Interviewer: What is the target?

Designer: An alphaproteobacterial cAMP-binding domain, from CRP or a regulatory subunit of a cAMP-dependent protein kinase. The site spans helices near its N-terminus, several strands and a later helix.

Interviewer: Here is the target: MAVPHNLALLLKANPFFAGLGDEAIEAIAVLCVSRHLDPGETLFLKGDPGDALYAVRRGQIRIATGSPSGKRLTLNLLGPGDVFGEVALLDGRPRTADAVAVEPTELYTVLRRDFFSLLERRPSVATRLIELLCERIRWMSSQIEERALLPLEARLAHRLVALSEDYGRDLHVSQEELAIFVGASRESVNRQLQNWRRRGWVELSRNCIRVLHPSHLYRSSDDSADTRDSV

And the starting nanobody: QLQLVESGGGLVQAGGSLRLSCTASGSTFYMGWFRQGPGKEREFVASILWSGRSTYYADSVKGRFTISRDNAKNTLYLQMNSLKSEDTAVYYCAAQKDVGLSFSKQHWGKGTRVTVSS

Folding the sequences together gives this model.
């Protein structure tokens, strides 16, 4: 896809700014300045002040952080059309990763001080931004609730794995107690545990559940959730 | 990886209607429609946030197009009425999955062609 050269169009595609309206988006876009980076040049490091937002006009930015082993871990590769740093624009908190150009790169930059000066002049933009943030919060709450409504197999597997991590593989818990905890009937919990016993993943005895293969239960508790970090 | 599949494009006479669909492989906070006409740059058409209540339209389509979504099906719709020849374009679905402290990538579908004949 050809990347538009107009920052306003990029902001309309970004969920943080979408819905502010044409006048607000154009006012933000007028604040931008161009920034060029050579290959290998650092835009910012983890811990730097969150003093700007960026949009990639041309080129590519690697988002990376150090691992405990000292190796760099690439979290994302951002190219033309991507906007980043929008939350740091608002709260000014330190960067959570390094940003480095991997090829000749041109960015649009909006400085935090200029953005807040705009909000002071146009309070209606700030009001709209608050409304958008509230919708983000409601969406995040919905994602948490969706996980809480997972099928019994996933809920029970998740619980058993968590208990085994805390208390070891020999769990001294009744099936009735588990049923209460996961919000299901004792019969349903028993049926699921018998299924796993037949597969050799657990052993069942009076008031004791022995977790033989946590990895198999872990896959049962796992949803297809994206594990990608937001930086 | 988020996948987006558009459908519903086709040939229609001026004044007619079409309904485009885009199915996402997972939940999204933001979804939108963009289009690229012959010899033109890609332009914004409409967008909608997760709640379905926050919608935004390009001036050129206001009153004629309606964006909506069905979150149970992870599907985005664009109802296009009173179509004009200038609406002829490839229509692209866009989405973003995550809006947190995000270095999130914009995801794009492959597009569906709409041709409005006079």
């Amino acid at each position: 896809m050809a990347v538009p050269h107009n920052l306003a169009l990029l902001l309309k595609a970004n969920p943080f700014f979408a819905g502010l309206g044409d006048e607000a988006i154009e006012a933000i876009a007028v604040l931008c300045v161009s920034r060029h980076l050579d290959p290998g040049e650092t835009l910012f490091l983890k811990g730097d002040p969150g003093d700007a937002l960026y949009a990639v006009r041309r080129g590519q930015i690697r988002i990376a952080t150090g691992s405990p082993s000292g190796k760099r871990l690439t979290l994302n590769l951002l190219g033309p059309g991507d906007v980043f740093g929008e939350v740091a624009l608002l709260d000014g908190r330190p960067r959570t990763a390094d940003a480095v150009a991997v090829e000749p790169t041109e960015l649009y930059t909006v400085l935090r001080r200029d953005f807040f000066s705009l909000l002071e002049r146009r309070p209606s933009v700030a009001t709209r931004l608050i409304e958008l943030l509230c919708e983000r919060i409601r969406w995040m709450s919905s994602q948490i609730e969706e996980r809480a409504l997972l099928p019994l197999e996933a809920r029970l597997a998740h619980r058993l794995v968590a208990l085994s991590e805390d208390y070891g593989r020999d769990l001294h818990v009744s099936q009735e107690e588990l049923a209460i905890f996961v919000g299901a009937s004792r019969e349903s919990v028993n049926r699921q545990l018998q299924n796993w016993r037949r597969r050799g993943w657990v052993e069942l005895s009076r008031n004791c559940i022995r977790v033989l293969h946590p990895s198999h239960l872990y896959r049962s508790s796992d949803d297809s959730a994206d594990t990608r970090d937001s930086v | 990886q988020l996948q987006l599949v558009e459908s519903g494009g086709g040939l229609v006479q001026a004044g007619g209607s079409l309904r485009l669909s885009c199915t996402a492989s997972g939940s999204t906070f933001y979804m939108g429609w963009f289009r690229q006409g012959p010899g033109k740059e890609r332009e914004f058409v409409a967008s909608i946030l997760w709640s379905g209540r926050s919608t935004y339209y390009a001036d050129s389509v206001k009153g004629r197009f309606t964006i909506s979504r069905d979150n149970a099906k992870n599907t985005l719709y664009l109802q296009m009425n009173s179509l004009k020849s200038e609406d002829t374009a490839v229509y692209y679905c866009a989405a973003q999955k995550d809006v947190g402290l995000s270095f999130s990538k914009q995801h794009w579908g492959k597009g569906t062609r709409v041709t409005v004949s006079s």

Designer: Numbering runs sequentially along each chain, without an antibody scheme. Every structure and binding outcome here is computed rather than measured.

Interviewer: Any binding benefit from swapping the nanobody's S to H at position 27 and V to Q at 99?

Designer: No predicted benefit, no harm. Position 27 only grazes the target either way. Q99 trades valine's contacts with target P15 and R136 for a hydrogen bond to D166, while binder D98 gains a salt bridge to target R136, perhaps compensating. The start remains our baseline.

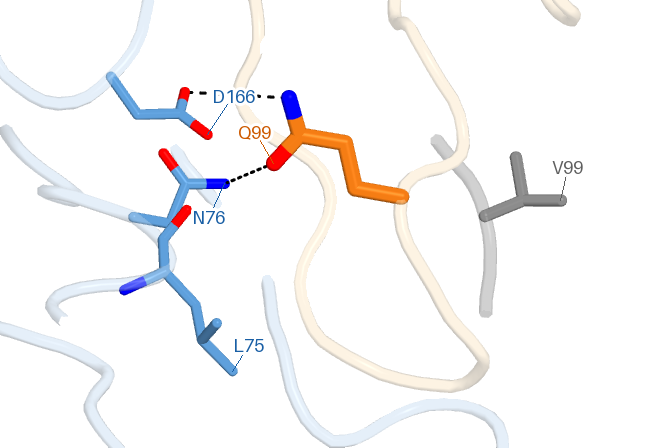
V to Q at 99 near target L75, N76 and D166, with the old binder overlaid on the new pose, old side chain gray, new orange and target blue. Here and below, any dashes link polar atoms that lie close in one sampled model; the description keeps to bonds found in a majority of the models.

Interviewer: Would ordering Y to H at position 30 with Q to D at 96 give me a better binder?

Designer: No, a worse one is predicted, so the baseline stays. Y30 hydrogen-bonds to the target's K12 backbone, and both original residues rest against target P15. The mutant cannot be placed reliably; a shorter ring and a charge beside proline may fit poorly.

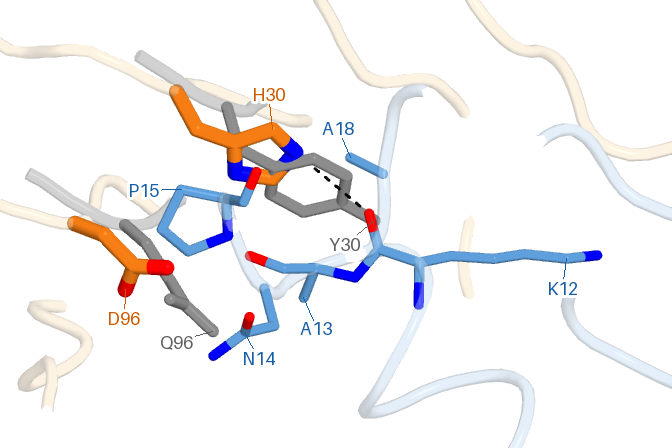
Y to H at 30 and Q to D at 96, near target K12, A13 and P15.

Interviewer: F to G at position 29 and F to L at 103: keep or toss?

Designer: Toss; predicted binding worsens sharply, and no dependable pose emerges. F29 lies against target P15, E135, R136 and W139, and F103 against hydrophobic I63, L78 and F84. Removing both rings probably costs packing in both patches.

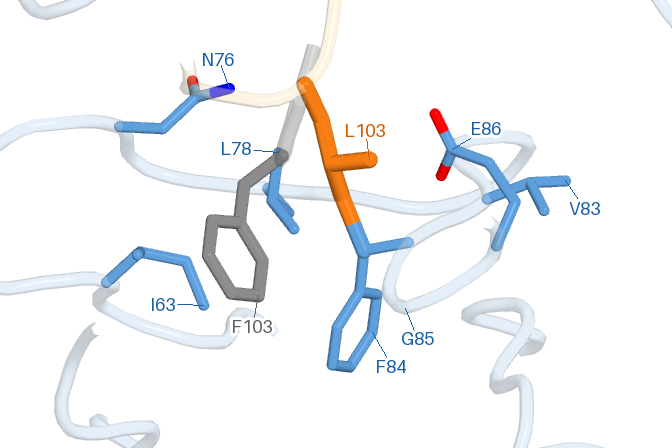
F to L at 103, near target I63, L78 and F84.

Interviewer: Is the mutant with Q to N at position 96 and S to L at 104 a poorer binder than the baseline?

Designer: No, it is predicted to be better, and becomes the baseline. N96 still touches target P15. Where serine hardly reached the target, leucine packs against P15 and R136, although binder V99 lets go of the latter. Extra buried nonpolar surface may explain the gain, but neither swap is tested alone.

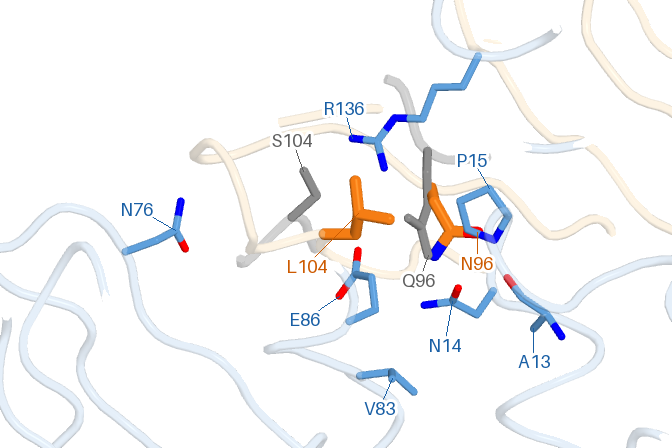
S to L at 104 and Q to N at 96, near target P15 and R136.

Interviewer: What happens to binding with S to R at position 27, T to E at 28, F to M at 29 and F to L at 103?

Designer: It likely drops steeply, so we keep none. In the baseline, S27 hydrogen-bonds to target Q143, T28 skims target W139, and both phenylalanines are well packed. Losing the rings may matter, but the mutant's placement is too uncertain to tell.

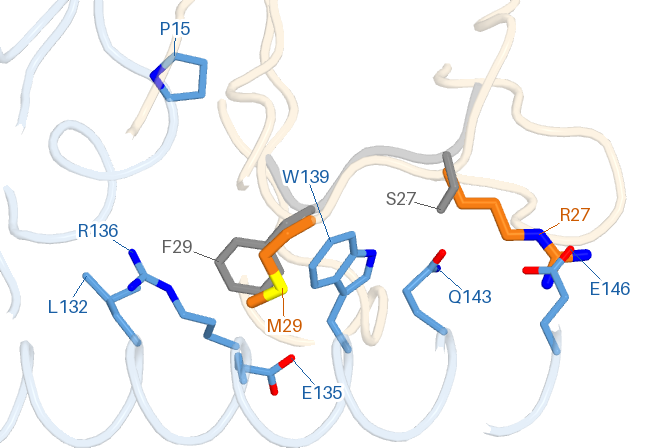
F to M at 29 and S to R at 27, near target W139 and Q143.

Interviewer: Any benefit from Y to Q at position 56 and S to M at 102?

Designer: None; the pair is a predicted liability and is dropped. Y56 packs against target G19 and R128, hydrogen-bonding to the arginine, whereas glutamine only brushes the surface. M102 finds target T96 and A97 where serine had little contact, but the pose shifts, and that gain apparently falls short.

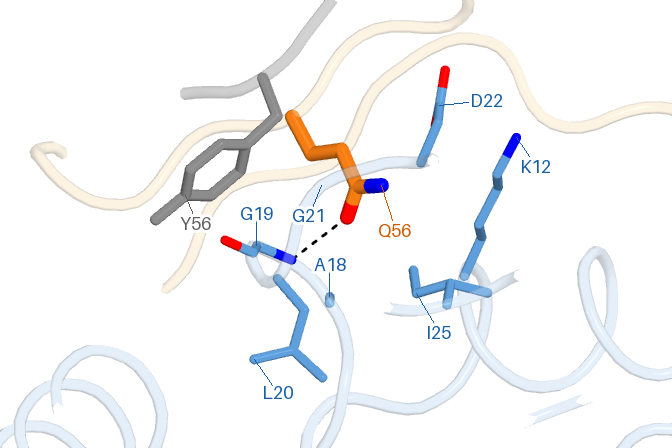
Y to Q at 56, near target A18, G19 and D22.

Interviewer: Would N to Q at position 96 with Q to T at 106 give me a better binder?

Designer: No, a worse one by prediction, so the baseline holds. Position 96 still meets target P15. T106 keeps the backbone hydrogen bond to target D82 but loses packing on G81, and binder V99 leaves target N76. Those small losses may add up.

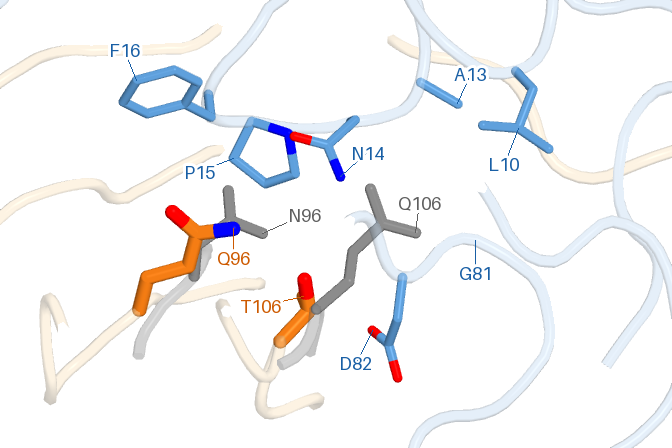
Q to T at 106 and N to Q at 96, near target P15, G81 and D82.

Interviewer: S to N at position 27 and F to S at 29: keep or toss?

Designer: Toss; modelled binding is far worse. N27 hydrogen-bonds to target W139 instead of Q143. Of the phenylalanine's partners, S29 retains only W139, while binder S51 and S54 lose contacts with target E135. A small polar residue probably underfills this patch.

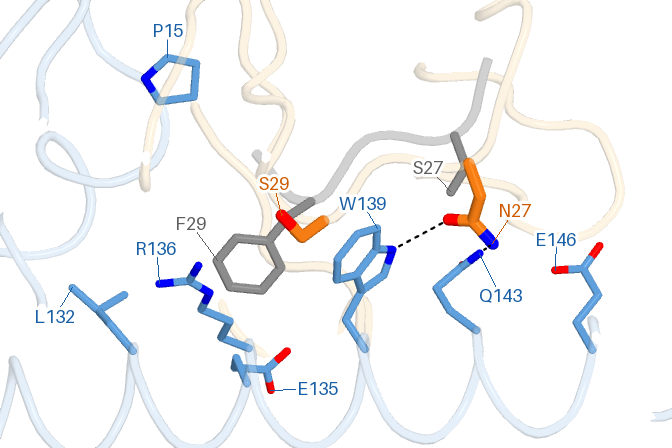
F to S at 29 and S to N at 27, near target E135, W139 and Q143.

Interviewer: Is the mutant with W to F at position 50 and L to N at 104 a poorer binder?

Designer: Yes, it is predicted to be poorer, and we leave it. The smaller ring at 50 keeps target W139 but loses S142. Polar N104 gives up leucine's packing against target P15 and R136. New backbone hydrogen bonds elsewhere seem not to compensate.

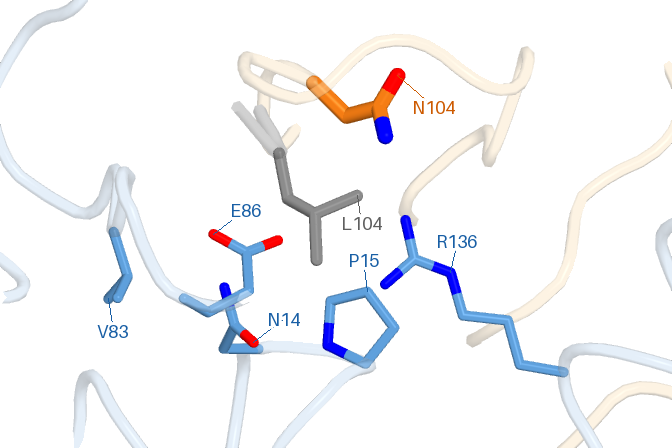
L to N at 104, near target P15, V83 and R136.

Interviewer: What happens to binding with N to R at position 96, V to L at 99, L to S at 104 and Q to Y at 106?

Designer: It likely goes down, so the baseline stands. R96 adds a salt bridge to target E86, L99 moves from target N76 to P15 and F16, and Y106 adds packing. However, the pose shifts, leucine's contacts at 104 vanish, and binder Y30 and K105 lose hydrogen bonds to target K12 and L77. These mixed changes don't clearly explain the result.

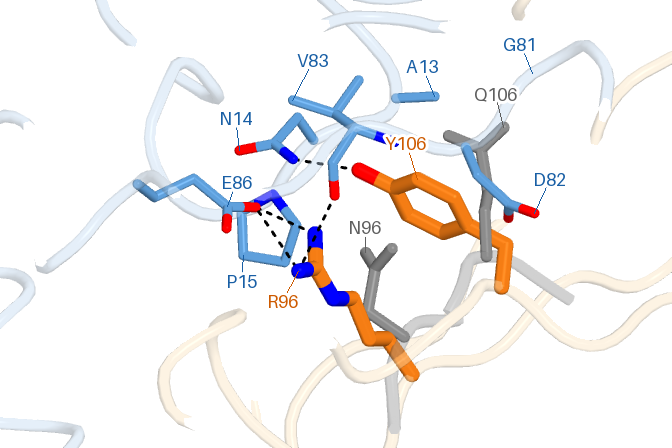
Q to Y at 106 and N to R at 96, near target N14, D82 and E86.

Interviewer: Any benefit from F to I at position 29 and Q to V at 106?

Designer: Yes, a predicted benefit, and both enter the baseline. I29 keeps target R136 and W139 while releasing P15 and E135. V106 exchanges target G81 for N14 and P15, preserving its backbone bond to D82. The pose shifts, taking binder Y30 from target K12 toward F16 and L132. Compact hydrophobic side chains may allow this different seating.

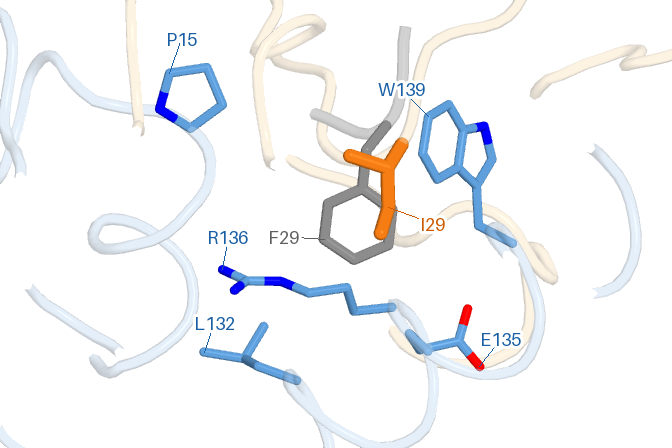
F to I at 29, near target P15, R136 and W139.

Interviewer: Would ordering I to R at position 29, L to N at 49, W to I at 50 and F to I at 103 give me a better binder?

Designer: No, a far worse one is expected, with no trustworthy pose, so nothing carries forward. The first three original residues line the target helix from E131 to S142, and F103 touches target I63. The swaps remove nonpolar surface, and R29 could repel target R136.

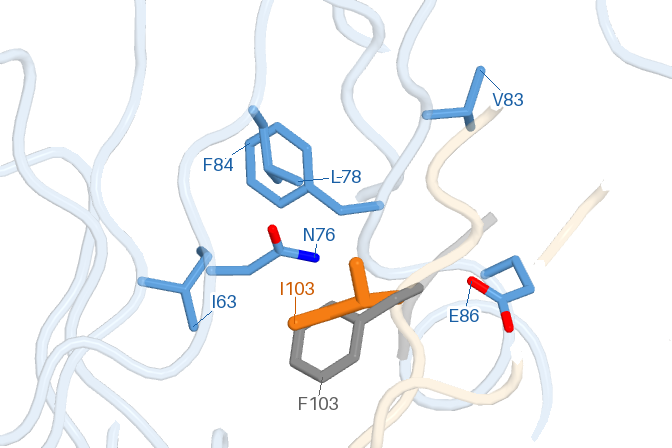
F to I at 103, near target I63, L78 and F84.

Interviewer: I to A at position 29, V to I at 99, F to L at 103 and K to Y at 105: keep or toss?

Designer: Toss; computed binding worsens greatly, and the pose is unresolved. In the baseline, I29 and V99 touch target W139, F103 meets target I63, and K105 forms a salt bridge with target D82. Tyrosine cannot supply that charge and alanine offers less packing, though the blame cannot be divided.

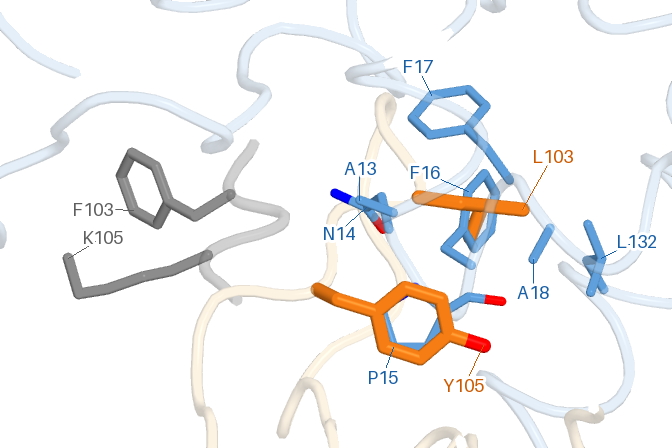
F to L at 103 and K to Y at 105, overlaid on the baseline pose, with target P15, F16 and L132.

Interviewer: Is the mutant with L to G at position 49, R to G at 53, S to G at 54 and Y to N at 56 a poorer binder?

Designer: No, it is predicted to be better, and all four stay. G49 gives up leucine's packing, but G53 hydrogen-bonds through its backbone to target E135, where arginine had no steady contact. G54 bonds to target E131 by backbone instead of side chain. N56 trades target G19 and E131 for the A18 backbone, and binder T55 gains a backbone bond to target R128. Glycines may let the loop hug the helix, outweighing contacts lost by binder Y30, S102 and F103.

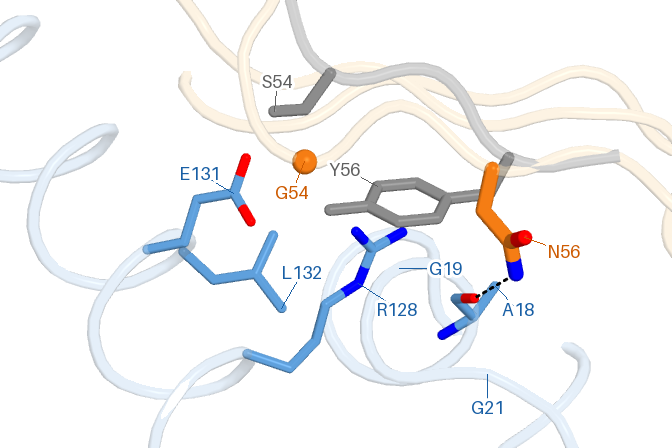
Y to N at 56 and S to G at 54, near target A18, R128 and E131.

Interviewer: Which design comes out best?

Designer: That mutant, with a confidently modelled interface and far better predicted binding than the start: QLQLVESGGGLVQAGGSLRLSCTASGSTIYMGWFRQGPGKEREFVASIGWSGGGTNYADSVKGRFTISRDNAKNTLYLQMNSLKSEDTAVYYCAANKDVGLSFLKVHWGKGTRVTVSS

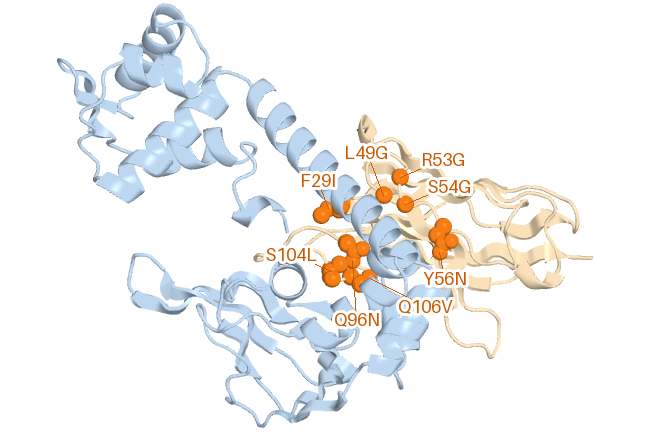
The final complex, target pale blue and binder pale orange, with side chains that differ from the start as orange spheres.

Interviewer: So what does this target want from a binder?

Designer: The swaps come in groups, so individual roles are inferred. Along the target's later helix, the predictions favor a substantial hydrophobic residue at binder position 29 against R136 and W139, tryptophan at 50, and a glycine-rich loop offering its backbone to target E131 and E135.

Around target N14, P15 and F16, they favor binder Y30, N96, L104 and V106, mixing nonpolar packing with neutral hydrogen bonds. Binder K105 and D98 supply charges opposite target D82 and R136.

They disfavor mutants with tiny or charged residues at 29, or a polar one at 104. Keep binder F103 too, which ends up against target F16, E86 and R136: every mutant replacing it fares far worse, although each also changes position 29.